Engineer: The target is an HD domain-containing protein from the PVC group: MSIRNSISDSMKAYFGTDLRRINHALKVLEYSEEILKKEKADRDIVIAAAILHDIGIPNAEKKYNSASGKYQEIEGPPVARRIMDQLEIQSKVSDHVCRIIANHHSGKNIDTPEFRIIWDADLLVNIPEEMDLSDKNSIKAFVDNVFRTKTGKNIARNSFN

The starting nanobody, numbered sequentially along its chain, is: QVQLVESGGGVVQPGRSLRLSCAASGSIGIVNEKGWYRQAPGKQRELVASISGSDGTANYADSVKGRFTISRDNSKNTMYLQMNSLKPEDTAVYYCYAEYYAEVDPPDDDGYDYWGQGTQVTVSS

A model of the two together, with the target as the first chain:
């Protein structure tokens, strides 16, 4: 079974009936794979991080009644590590994935090609949910200033312009 | 910077309803979480309701479940708190908040919480 399918199955089992979070993770994965076609990065790290980046939300909500980025960054890495260890994922991959998850909202203590892909992929999913798509100037300013890959910017321009 | 402005507070009798609004203006960005806190005199601020930015999941304090509903209208950059079956215990200043994680021209530091000035809700006994 591929790392993509194994980690996806574990993520689905962890979220259970929370289809919105499962679908969000899978959309981020699809964008990440699209960006990977044109950006040099470790495919296994990107795939695992895309699937697992929100895995801290259930514990954050349980412990703090909040999905604040601070709590997600605290709660996510231990859950992700447990899943990846059970799947016998190499420590080089799991260490980097945990670093991505620990910084996926703050975005300041990591600047690897893999992190940049996850950052842009997550934004591509969030733009139609959080921004007014009729306000083209605001979307253009956001894409131009916040995205971290050339490929991610191009996808956003083609999708939301 | 983002500015949050609450409206819709007031004085109502027990059992009645109010709808609070929170309009956001200023910076362009993606919200991680937004919602409402309240603070009664002499007490700590407590979470009332929140909504996740990415998937829209709502969370409620046990004391308001079934009576309050949080919602949002992203085309107006506004969120709402519908408060039904109000009780004297709901009397407080209500504050909206938003945590942004990706913004054009963010503050220098980590993810940033923005808070409104507060709107008073008084439920007369």
């Amino acid at each position: 079974m591929s790392i993509r399918n194994s980690i996806s199955d574990s993520m689905k089992a962890y979220f259970g009936t929370d289809l919105r979070r499962i679908n969000h993770a899978l959309k981020v994965l699809e964008y990440s794979e699209e960006i990977l076609k044109k950006e040099k990065a470790d495919r296994d790290i990107v795939i695992a991080a895309a699937i697992l980046h929100d895995i801290g939300i259930p514990n954050a909500e349980k412990k703090y009644n909040s999905a604040s980025g601070k709590y997600q960054e605290i709660e996510g890495p231990p859950v992700a590590r447990r899943i990846m260890d059970q799947l016998e994922i190499q420590s080089k991959v799991s260490d980097h994935v945990c670093r991505i998850i620990a910084n996926h909202h703050s975005g300041k203590n990591i600047d690897t090609p893999e992190f940049r892909i996850i950052w842009d992929a997550d934004l591509l999913v969030n733009i139609p949910e959080e921004m007014d798509l009729s306000d083209k100037n605001s979307i253009k300013a956001f894409v131009d200033n916040v995205f971290r890959t050339k490929t991610g910017k191009n996808i956003a321009r083609n999708s939301f312009n | 910077q983002v500015q949050l402005v609450e409206s819709g507070g007031g004085v109502v009798q027990p059992g009645r309803s109010l709808r609070l609004s929170c309009a956001a203006s200023g910076s362009i960005g993606i919200v991680n979480e937004k919602g409402w806190y309240r603070q009664a005199p002499g007490k700590q601020r407590e979470l009332v309701a929140s909504i996740s930015g990415s998937d829209g999941t709502a969370n409620y304090a046990d004391s308001v479940k079934g009576r309050f509903t949080i919602s949002r209208d992203n085309s107006k950059n506004t969120m709402y708190l519908q408060m039904n079956s109000l009780k004297p215990e709901d009397t407080a200043v209500y504050y909206c908040y938003a945590e942004y994680y990706a913004e054009v021209d963010p503050p220098d530091d980590d993810g940033y919480d923005y808070w409104g000035q507060g709107t008073q809700v008084t439920v007369s006994s």

Analyst: Every structure and outcome here is a computed prediction rather than a laboratory measurement.

Engineer: Is a binder with S54R, E99S and A102W a downgrade from the start?

Analyst: Yes, a large predicted downgrade, with no reliable binding pose. In CDR3, E99 gives up hydrogen bonds to target S68 and the G69 backbone, while tryptophan may crowd the spot where A102 meets target W119 and F142. Neither effect can be separated from that of S54R in CDR2.

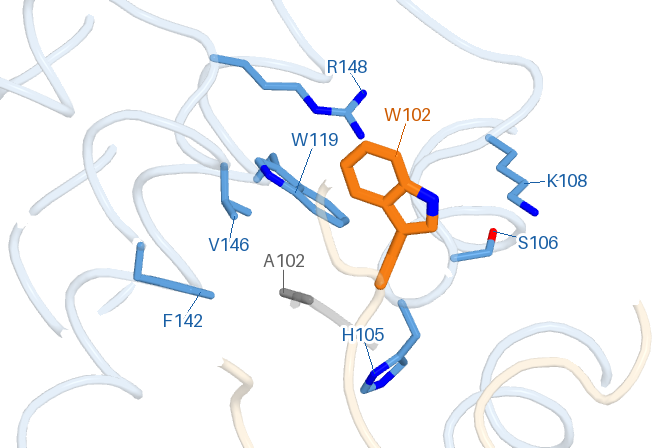
A102W near target W119 and F142, with the old side chain gray, the new one orange and target residues blue. Each close-up shows one of several predicted models, with close polar atoms joined by dashes; a bond that most other predictions lack is treated as absent in the text.

Engineer: Do V31A, E33P and D55M make a better binder than the start?

Analyst: No, a far poorer one is predicted, and its placement is uncertain. Proline cannot reproduce the side-chain hydrogen bonding of CDR1's E33, which engages target S66 and the A67 backbone. Methionine cannot keep D55's salt bridge to target R21. Either loss could matter.

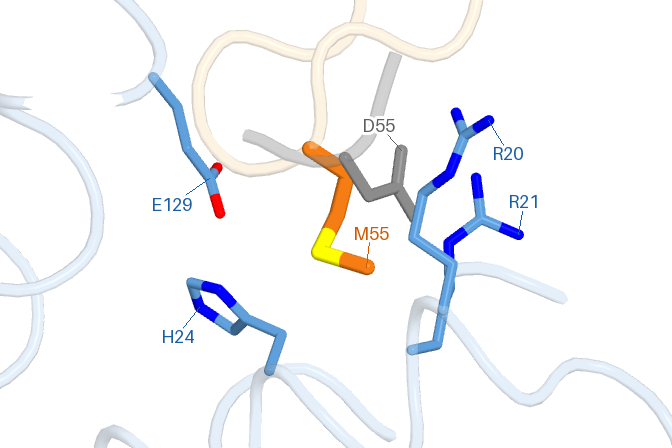
D55M beside target R20 and R21.

Engineer: Is I30M a gain or a loss?

Analyst: A predicted gain, making this the best design so far. This CDR1 residue keeps its contacts with target N126, E130, M131 and F142 and adds I127. Flexible methionine may fit that largely hydrophobic helical surface better, although binder Y101 loses its hydrogen bond to target D122.

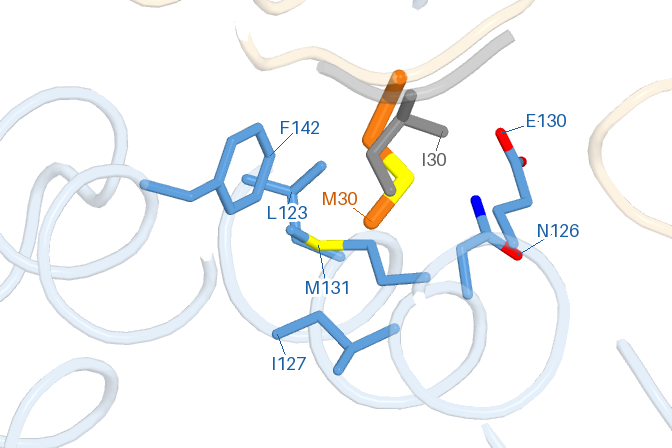
I30M among target I127, M131 and F142.

Engineer: Keeping M30, what happens with S50M, N59A and Y112L?

Analyst: Predicted binding weakens. Leucine drops the hydrogen bond and packing between CDR3's Y112 and target K108, and binder D110 loses its salt bridge to that lysine. The CDR2 substitutions erase light contacts around target N65. Releasing K108 is a plausible cause, though not an isolated one.

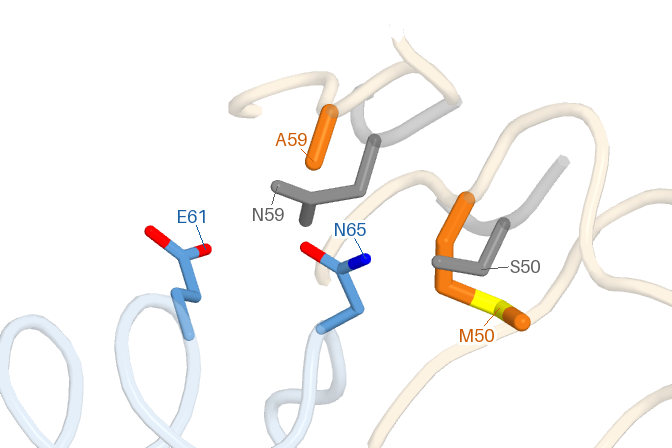
N59A and S50M near target E61 and N65.

Engineer: Would E33D bind less well than the best design so far?

Analyst: Yes, far less well in the prediction. Aspartate rests against target S68 but loses the hydrogen bonds to S66 and the A67 backbone, and new contacts elsewhere do not compensate. The charge is unchanged, so glutamate's extra reach probably matters.

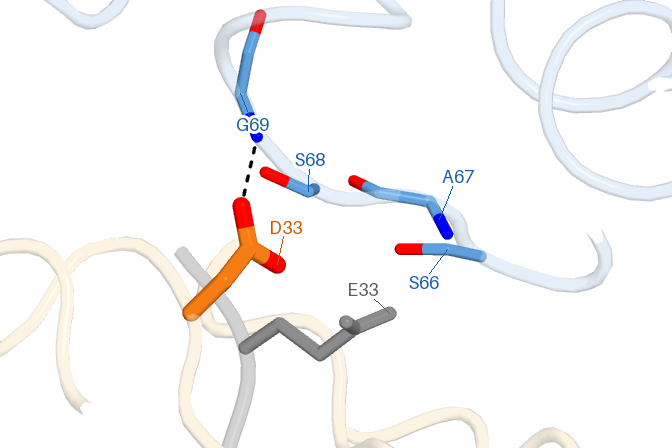
E33D beside target S66, A67 and S68.

Engineer: Should I expect G29A, S50N and G56K to boost binding?

Analyst: No, expect a steep decline, with no dependable pose. The original residues only graze the target, so lost contacts explain little. Replacing two glycines may strain the loops, and K56 would put a positive charge near target R20.

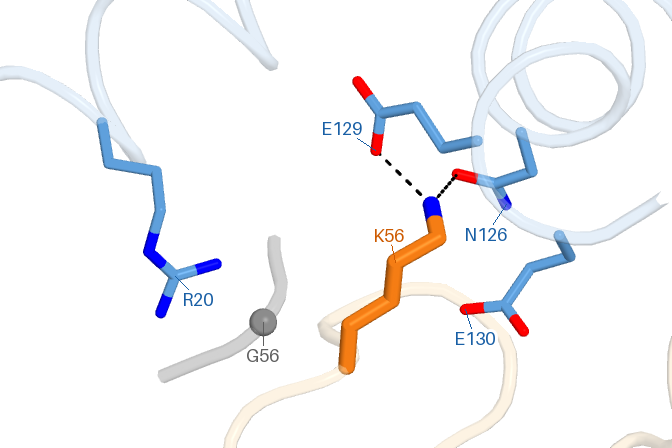
G56K with target R20 and E129.

Engineer: Is the design with I28L, G29L and E103G a downgrade?

Analyst: Yes, a large predicted downgrade, without a convincing placement. In CDR1, I28 lies against target S138 and F142, and G29 skims F142. Leucines may fit poorly there, while glycine at 103 may loosen CDR3.

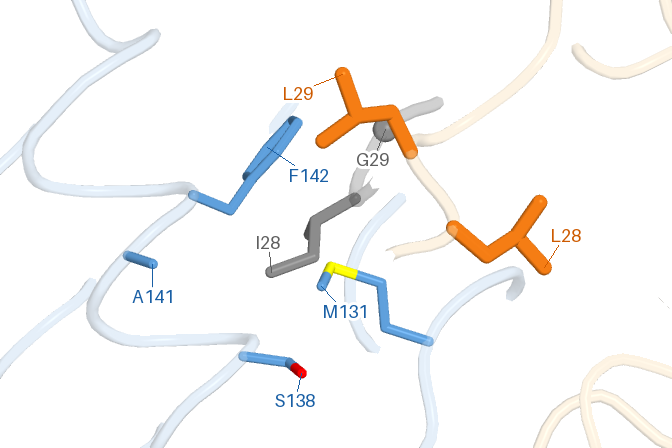
I28L and G29L overlaid on the earlier pose, near target S138 and F142.

Engineer: Is the version with M30N, D55Y and T57Y a better binder?

Analyst: No, it is predicted to be much poorer, with no settled pose. Polar asparagine seems ill suited to target I127, M131 and F142. In CDR2, the tyrosines remove the salt bridge to target R21 and add bulk beside it.

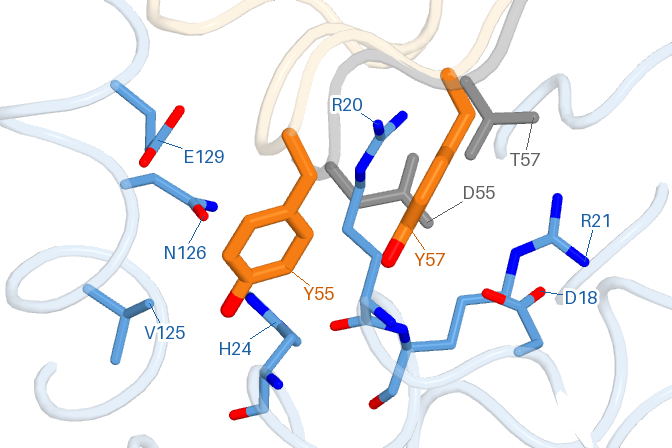
D55Y and T57Y overlaid on the earlier pose, near target R20 and R21.

Engineer: Is S54Y alone a gain or a loss?

Analyst: A large predicted loss, leaving the binder without a reliable position. S54 only brushes target N126, E129 and E130, so the likely problem is too little room for a ring.

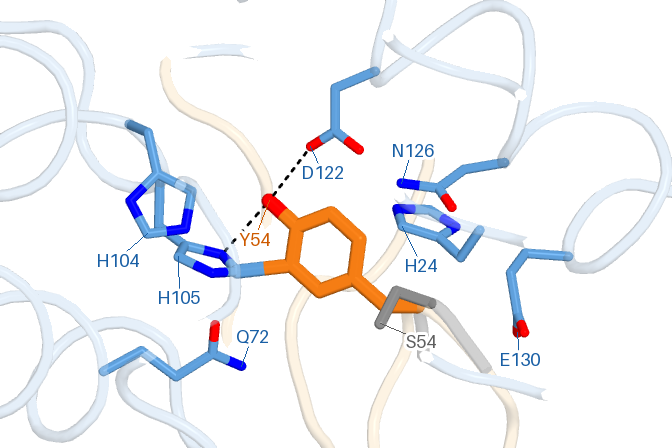
S54Y with target H105, D122 and N126.

Engineer: What happens to binding with just G29S?

Analyst: It is predicted to weaken sharply, and no clear pose emerges. G29's faint contact with target F142 does not explain that. The loop may need glycine's small size or backbone freedom, which also fits the designs carrying alanine and leucine here.

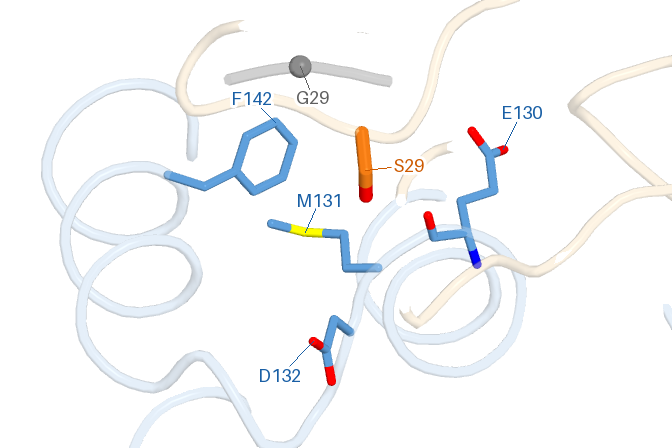
G29S overlaid on the earlier pose, near target M131 and F142.

Engineer: Would a design with N32E, S54D and N59Y bind less well?

Analyst: No, about as well by prediction, so it is not carried forward. Y59 hydrogen-bonds to target R21 and E61 and lies along N65 to A67, while E32 keeps the bond to target H105 and adds one to the G69 backbone. However, binder D54 sits near the target's own D54, and binder E99 loses its bond to G69. Repulsion and lost contacts may cancel the gains.

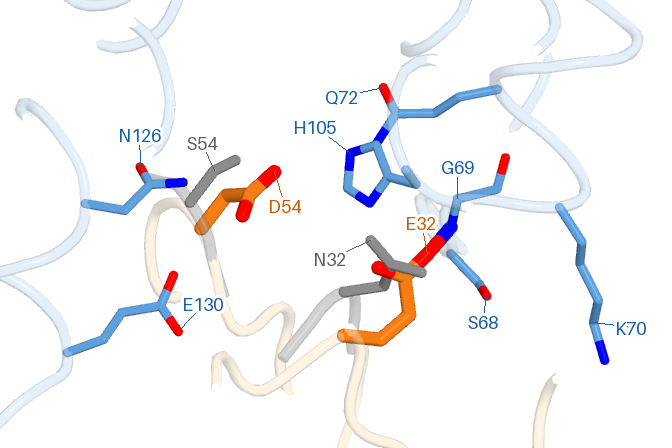
N32E and S54D with target G69, H105 and N126.

Engineer: Should I expect a boost from G29S, V31A and S54Y together?

Analyst: No, expect a large decline and no trustworthy pose. G29S and S54Y are each damaging alone, so this says little about V31, whose backbone hydrogen-bonds to target E130.

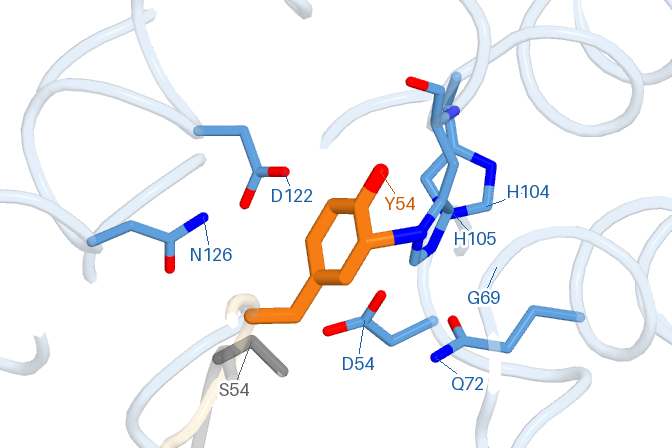
S54Y with target D54, H104 and H105.

Engineer: Do I28T, Y101W and E103L amount to a downgrade?

Analyst: No, a predicted upgrade, and the best design so far. In CDR3, W101 keeps tyrosine's packing against target H105, W119 and L123 and adds D122, giving up a hydrogen bond to N126. T28 retains target F142 but loses S138, and L103 only grazes target V146. The broader ring may be responsible, but the three substitutions come together.

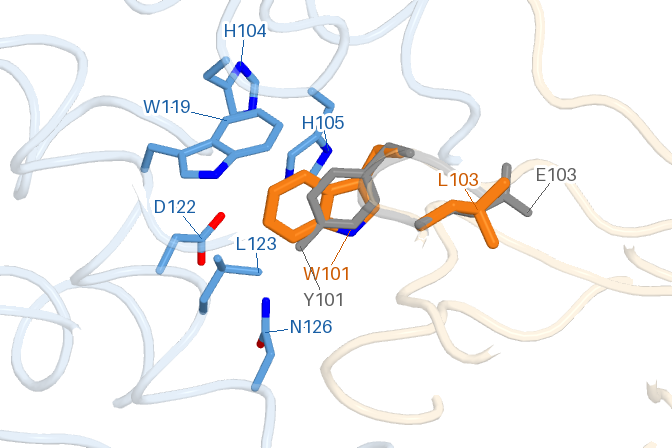
Y101W and E103L with target H105, W119, D122 and L123.

Engineer: From that design, do M30I, G53S and W101Y give a better binder?

Analyst: No, a poorer one is predicted. I30 touches the same target residues as methionine, S53 gains packing against target E130, and Y101 swaps packing for a hydrogen bond at target D122. Binder V31 loses its backbone bond to E130. The two reversions may fit less snugly, or S53 may disturb that bond.

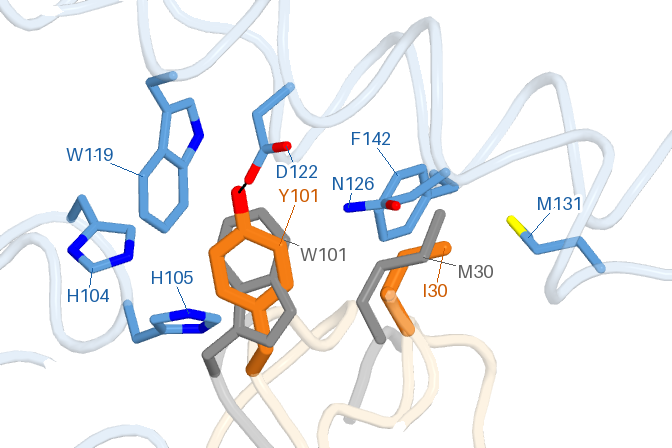
M30I and W101Y with target W119, D122 and F142.

Engineer: Are M30L, S52T and A58T a gain or a loss?

Analyst: A predicted gain, so all three join the best design so far. L30 keeps methionine's partners and adds target L123. In CDR2, T52 now rests on target A67, while T58 makes no consistent contact, and the G56 backbone gains a hydrogen bond to target R20. Better packing is plausible, though no single substitution can take the credit.

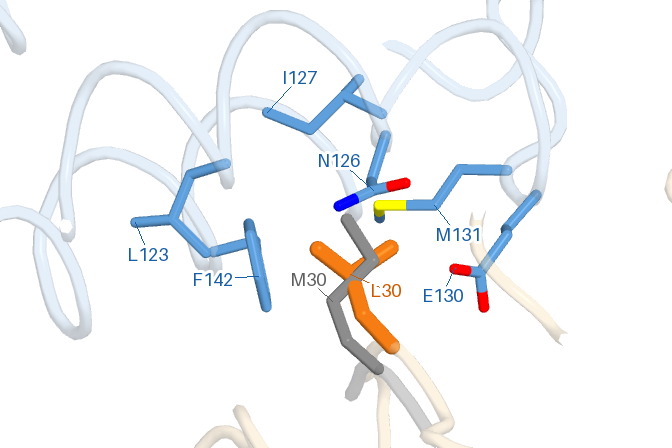
M30L among target L123, I127, M131 and F142.

Engineer: What happens if we add T57Q, A102L and D108T?

Analyst: Predicted binding gets much weaker. Q57 hydrogen-bonds to target R21, L102 reaches beyond target F142 to W119, L123 and V146, and position 108 still has no lasting contact. Yet binder L30, N32 and E33 lose their packing against target L123, H105 and S66, respectively. Bulk at 102 may displace CDR1, consistent with the design carrying A102W, though neither isolates it.

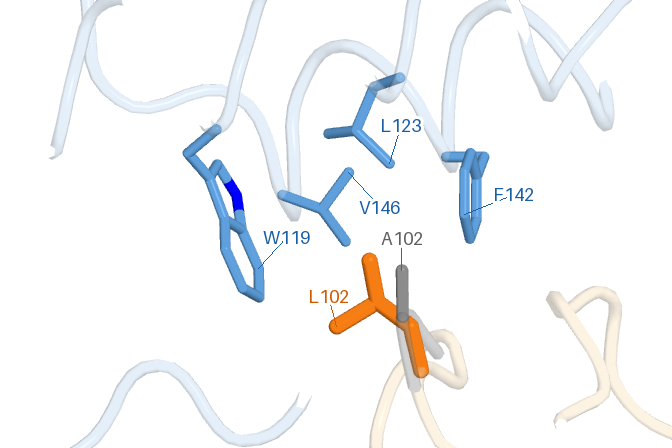
A102L among target W119, L123, F142 and V146.

Engineer: Would W101H bind less well than the best design so far?

Analyst: Yes, less well as modelled. Histidine still touches target H105 and W119 and hydrogen-bonds to the H105 backbone, but it no longer reaches D122 or L123. Ring area appears to count for more here than an added hydrogen bond.

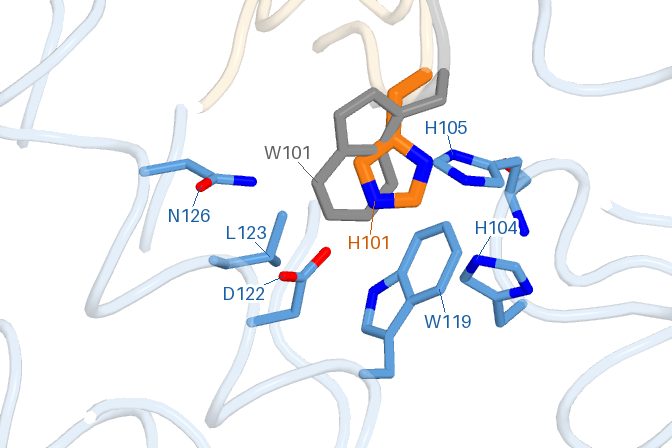
W101H with target H105, W119, D122 and L123.

Engineer: Which design is best overall?

Analyst: The one carrying I28T, I30L, S52T, A58T, Y101W and E103L. It has a confidently modelled interface and is predicted to bind far better than the start: QVQLVESGGGVVQPGRSLRLSCAASGSTGLVNEKGWYRQAPGKQRELVASITGSDGTTNYADSVKGRFTISRDNSKNTMYLQMNSLKPEDTAVYYCYAEYWALVDPPDDDGYDYWGQGTQVTVSS

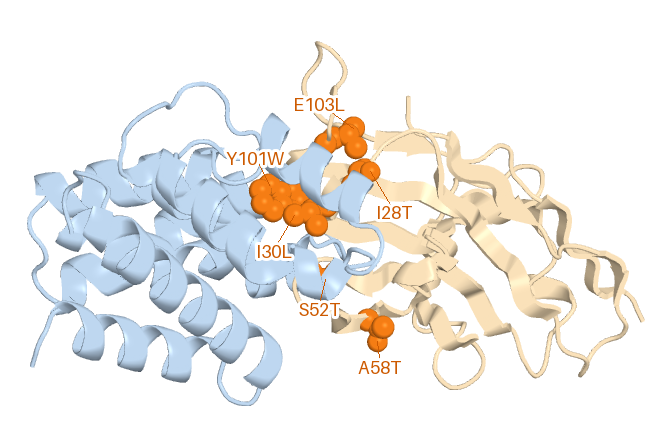
The final complex, with the target pale blue, the binder pale orange and side chains that differ from the start as orange spheres.

Engineer: What does this target want from a binder?

Analyst: The predictions favor a hydrophobic residue at binder position 30, leucine or methionine, against target I127, M131 and F142, and a broad aromatic at 101, preferably tryptophan, across target H105, W119, D122 and L123. They also favor glutamate at 33, long enough to hydrogen-bond to target S66 and A67. The best design keeps binder D55 with target R21, binder E99 with target S68 and G69, and binder D110 with target K108, though none of these is tested alone.

They disfavor replacing G29, putting a bulky residue at 54, shortening E33 or shrinking W101 to histidine. Less certainly, they favor keeping 102 small, since extra contacts there may come at the cost of those made by CDR1.